# Mutating a minibinder against the phosphatase SixA

The surface that this binder covered on SixA, a phosphohistidine phosphatase from Myxococcota, was a patchwork of helices and loops, with prolines and small nonpolar side chains lying among charged ones. The binder was an 83-residue minibinder, and a script chose its mutations, applying each set to the best design so far. Every structure and binding outcome here came from prediction, and none from measurement.

Target sequence: MIVFLVRHGHAVDEAPGAPDHARYLTAEGRAAARALALRLSWIDCWPDRVWTSPLTRAIQTAELVVAGLSWGGVIEAVPALAPDGDVRGVAARIRELDAGAQVVVVGHEPALSGLGAVLTARPDFPALRKAQAARLDDVAALRQEGRGPMELQWTFGFADDAATPHV

Starting binder: MSFFPIGFKITSNPELAKELDKEGEKFGELKDLMEKVFKGEKLTEEEKKKVFDFLKKNSKKFSKNSYVISGMFLSKIADLDEN

At the start, the binder's third helix made most of the contacts. Its Y67 lay against target H21, P54 and L55, its S75 hydrogen-bonded to target E63, and its E82 formed salt bridges with target R30 and R34.

1. Our calculations indicated that K to R at position 76, together with D to Q at position 79, favored complex formation. Neither position, both in helix 3, touched the target steadily before or after. Elsewhere, binder S59 gained a contact with target P19 and a hydrogen bond to target H21. Removing a negative charge from a helix that passed target E63 may have helped, but the contacts offered no direct explanation. Both mutations were kept.

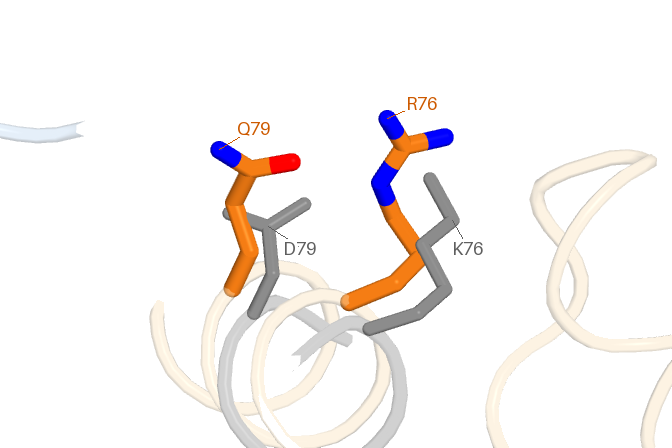
K to R at position 76 and D to Q at position 79, with old side chains gray and new ones orange; target residues, blue in other close-ups, were too distant to draw. In every panel, a dashed line is a polar contact in that particular model; the text goes by what most predictions agree on, which may be fewer bonds.

2. F to W at position 8, I to H at position 10, F to Y at position 62 and V to F at position 68: a far worse predicted binder. In the binder's loops, F8 had rested on target I59 and I75, I10 had shared a backbone hydrogen bond with target A77, and F62 had met target H21. V68, in helix 3, had sat against target P54 and A77. The mutant could not be placed reliably, perhaps because these sites did not tolerate the added bulk or polarity.

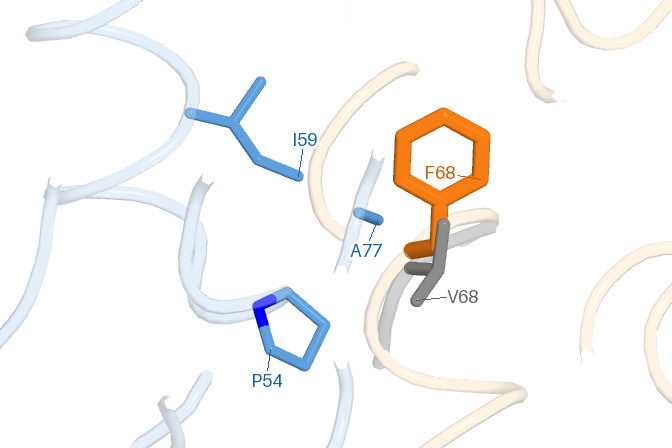
V to F at position 68, with target P54, I59 and A77.

3. With F to M at position 52, L to R at position 55, F to I at position 62 and L to F at position 74, predicted binding went down sharply. Binder F52 had contacted target Y24, and F62 target H21, so two aromatic contacts were at stake. Binder L74 had leaned on target A22 and T56, while binder L55 had grazed target P19 and A22. No convincing complex emerged, and no single mutation could be blamed.

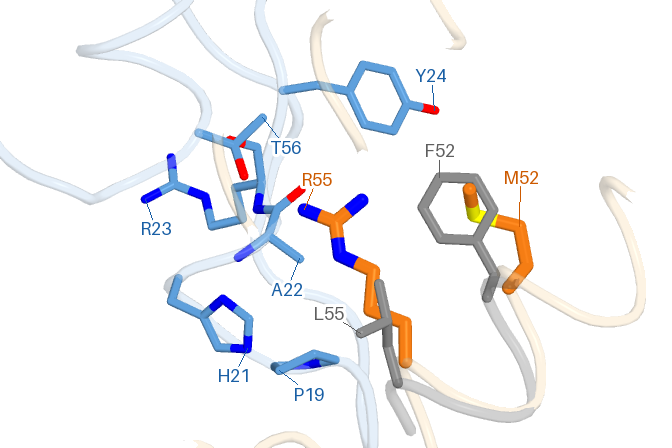
L to R at position 55 and F to M at position 52, overlaid on the earlier pose near target P19, A22 and Y24.

4. L to A at position 55 yielded a binder expected to grip far less firmly than the best design so far. This helix 2 leucine had only brushed target P19 and A22, yet shortening it left no dependable pose. Such light contacts did not explain the loss; the leucine may have braced the binder's own fold.

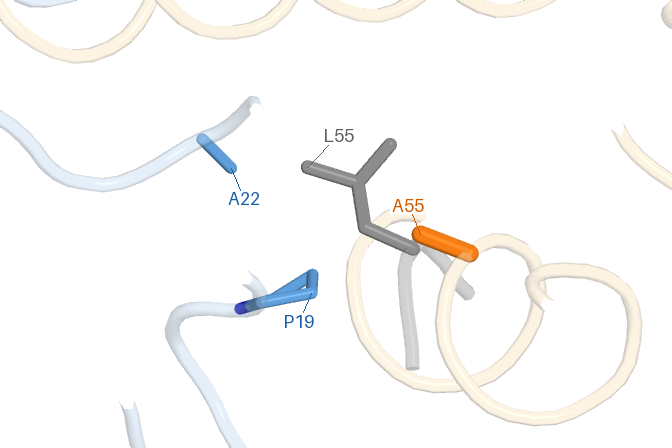
L to A at binder position 55, beside target P19 and A22.

5. The calculations indicated that S to T at position 70 strongly favored complex formation. In helix 3, the serine had hydrogen-bonded to target H21, whereas the threonine nestled against it. Binder Q79 also gained a hydrogen bond to target E63. Threonine adds a methyl group, which plausibly gave a snugger fit against the histidine ring. This mutant became the best design so far.

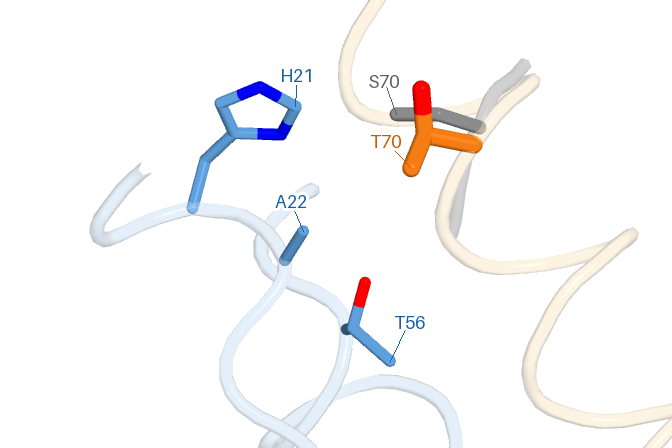
S to T at position 70, with target H21, A22 and T56.

6. K to F at position 9 and S to Y at position 75: a much worse binder in the prediction. Binder K9, in a loop, had lain against target V74, but phenylalanine found no lasting partner. Binder S75 had hydrogen-bonded to target E63, while the tyrosine met target Y24 and R30 in a different pose. Its ring may have been too large for the serine's place.

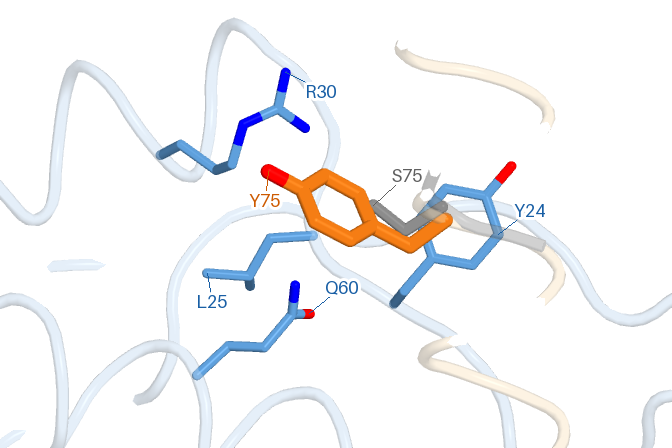
S to Y at position 75, with the old binder overlaid on the new pose near target Y24 and R30.

7. What happened to predicted binding with I to L at position 10 and Y to V at position 67 was that it fell steeply. Binder I10 had touched target A77, and binder Y67 had spanned target H21, P54 and L55. The mutant had no trustworthy pose. Valine probably could not cover the same surface as the tyrosine ring, although the loop mutation may also have contributed.

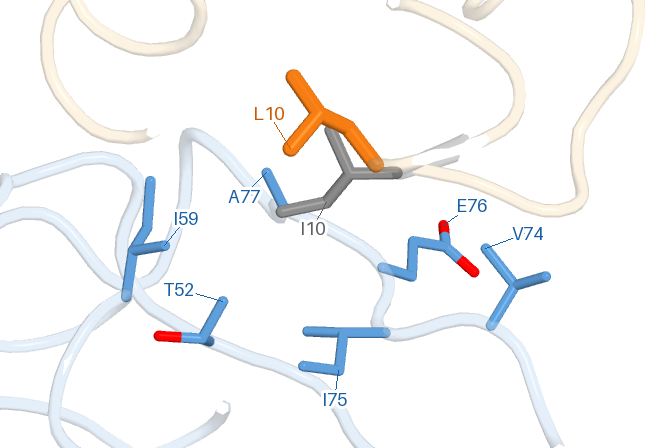
I to L at position 10, with target I59, I75 and A77 among its neighbors.

8. A to D at position 78 gave a binder modelled to hold the target far less firmly than the best design so far. The alanine, in helix 3, had just reached target Q60. The aspartate formed salt bridges with target R30 and R34, but the pose shifted. Binder Y67 and V68 gained contacts, while binder K9 lost target V74 and binder K64 lost target P79 and A82. The new charge pairs may have pulled the binder out of a better overall fit.

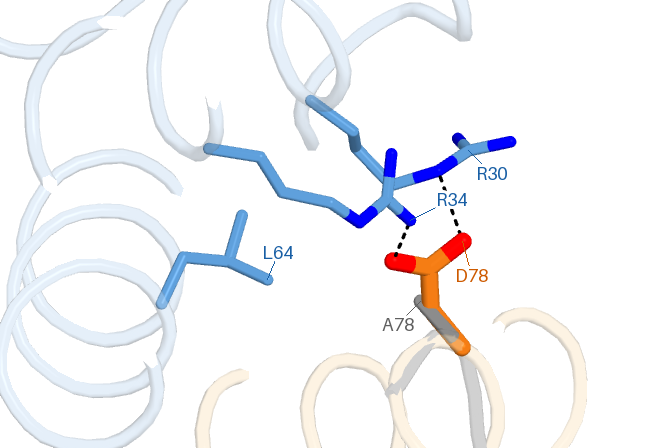
A to D at position 78, with the old binder overlaid on the new pose near target R30, R34 and L64.

9. Our calculations indicated that K to E at position 64 with G to A at position 71 strongly disfavored complex formation. In helix 3, K64 had lain along target P79 and A82 and paired with target D84, while G71 had skimmed target T56 and I59. The mutant docked differently, with E64 against target R88 and V118, and A71 against target S113. Repulsion from D84, crowding by the new methyl group, or both could have displaced it.

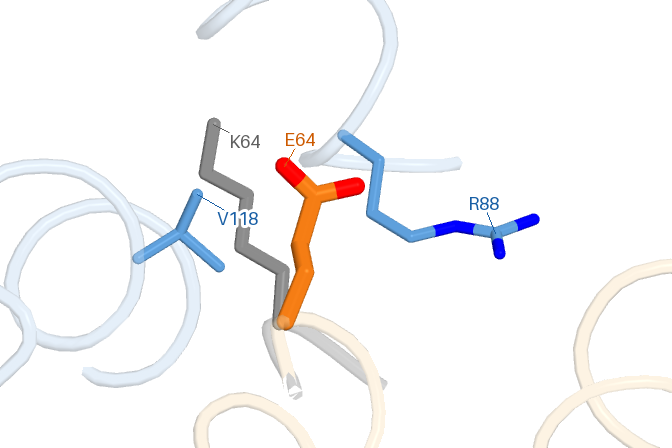
K to E at position 64, with the old binder overlaid on the new pose near target R88 and V118.

10. L to K at position 16, F to Y at position 52, K to A at position 56 and V to A at position 68: a better predicted binder. In helix 1, K16 hydrogen-bonded to the backbone of target A77, where leucine had made no steady contact. Binder Y52 kept the contact with target Y24, and A56 only grazed target G17, whereas lysine had covered G17 and A18. Binder A68 gave up target A77 but stayed against target P54 and added a backbone hydrogen bond to it, suggesting that a smaller side chain allowed a closer approach. The backbones of binder I10 and S12 also gained hydrogen bonds to target A77 and E76, respectively, and binder M72 met target E63. All four mutations were carried forward, their separate effects unknown.

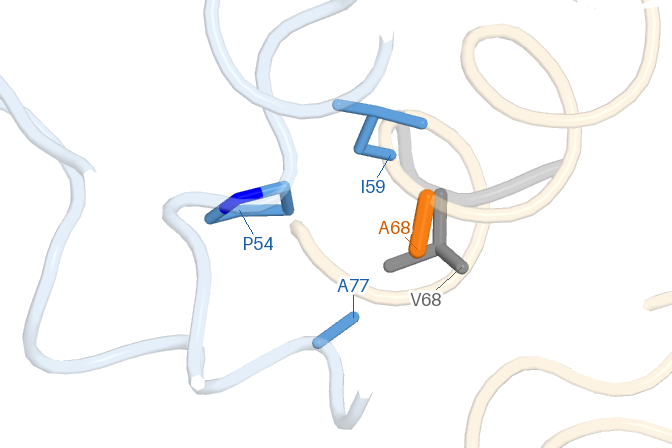
V to A at position 68, with target P54, I59 and A77.

11. With T to G at position 11, A to I at position 68, T to S at position 70 and M to Y at position 72, computed binding dropped a long way. Binder T11 had hydrogen-bonded to target E76, while A68, T70 and M72 had met target P54, H21 and E63, respectively. No reliable pose remained. Undoing the helpful threonine at position 70 was a likely contributor, as was added bulk at position 68.

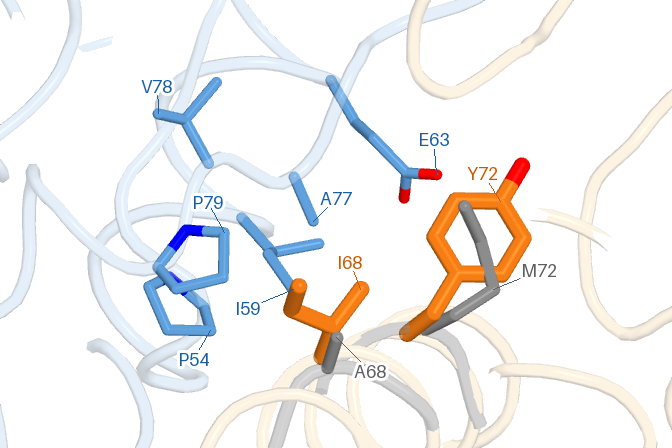
A to I at position 68 and M to Y at position 72, overlaid on the earlier pose near target P54, E63 and A77.

12. R to K at position 76 yielded a binder predicted to grip about as firmly as the best design so far. Neither positively charged side chain held a contact with the target, and the arginine stayed. This hinted that the first mutant had owed more to position 79.

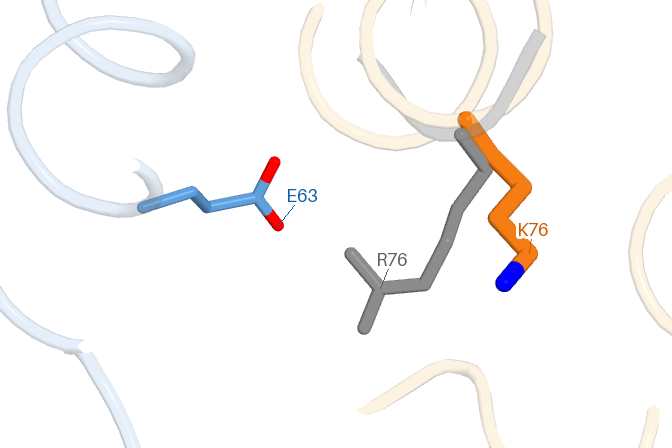
R to K at position 76, with target E63.

13. The calculations indicated that I to P at position 10 disfavored complex formation. The isoleucine had touched target A77 and shared a backbone hydrogen bond with it, whereas proline only brushed target E76 and A77. Binder T11 and S12 lost their bonds to E76, although binder G7 bonded to target I75, and binder F8 settled on target I59 and I75. Proline lacks a backbone NH and restricts the chain, either of which could have rearranged this loop.

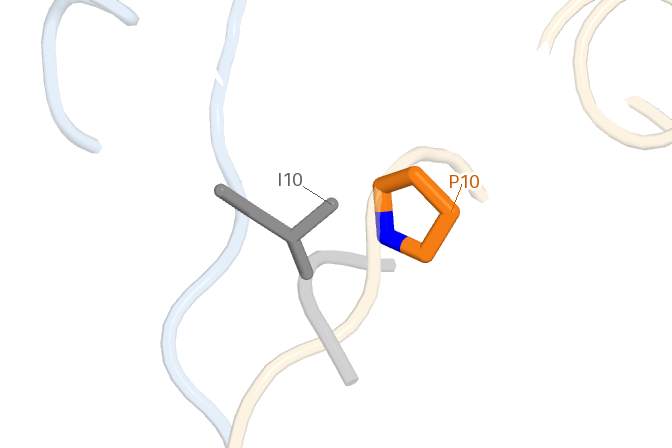
I to P at position 10, with the old binder overlaid on the new pose.

14. S to V at position 12, S to F at position 59, K to S at position 64 and E to R at position 82: a far worse binder by prediction. Binder S12 had bonded through its backbone to target E76, and S59 to target H21. Binder K64 had paired with target D84, and E82 with target R30 and R34. The mutant found no credible placement. Losing salt bridges at both ends of helix 3, and setting an arginine opposite two others, offered a plausible reason.

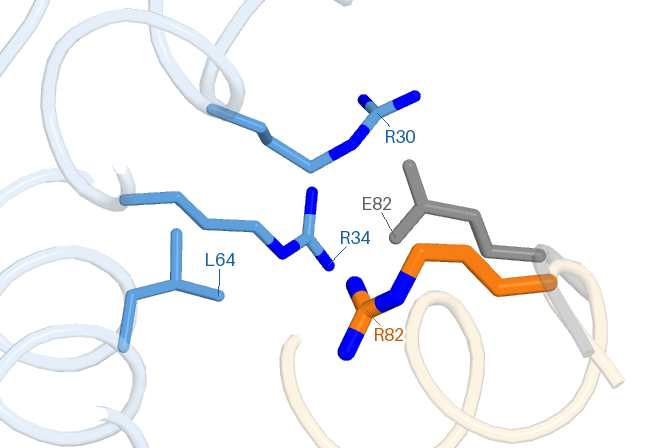
E to R at position 82, overlaid on the earlier pose near target R30, R34 and L64.

15. With G to Y at position 71, predicted binding plunged. The glycine had made only glancing contact with target T56 and I59, and the mutant could not be docked with confidence. Helix 3 probably passed too close to the target here to leave room for a ring.

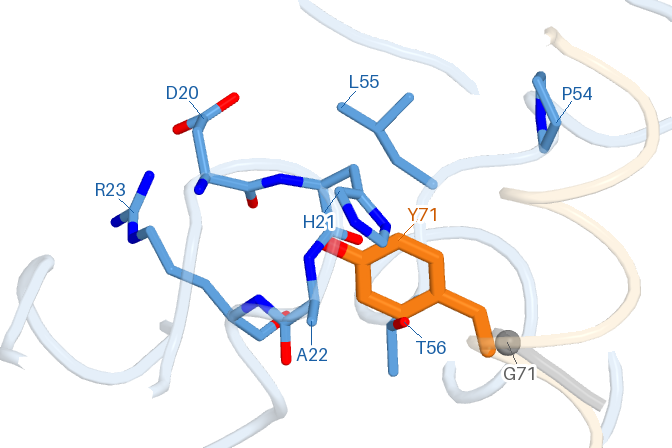
G to Y at position 71, overlaid on the earlier pose near target H21, L55 and T56.

The best design overall was mutant 10, which also carried the mutations of mutants 1 and 5. It was predicted to bind far better than the starting design, with a confidently modelled interface.

Final binder: MSFFPIGFKITSNPEKAKELDKEGEKFGELKDLMEKVFKGEKLTEEEKKKVYDFLAKNSKKFSKNSYAITGMFLSRIAQLDEN

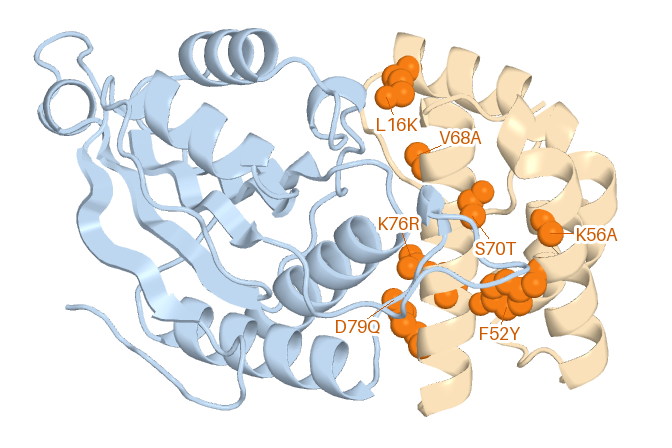
The final complex, with the target pale blue, the binder pale orange and the side chains that differed from the start as orange spheres.

The predictions favored a binder whose third helix carried the interface, with small residues where it ran close to the target: A68, G71 and the hydrogen-bonding S75. Mutants with larger residues there all fared much worse, though only position 71 was tested alone. Around target H21, threonine at binder position 70 gave the clearest single gain, alongside the binder's polar S59 and aromatic F62 and Y67. The favored design also matched charges, pairing its K64 with target D84 and its E82 with target R30 and R34, and it offered a neutral Q79 to target E63. Its loop at positions 10 to 12, together with K16, hydrogen-bonded to target E76 and A77. The predictions argued against proline at position 10, against trimming binder L55 to alanine, and against aspartate at position 78, even though that added salt bridges.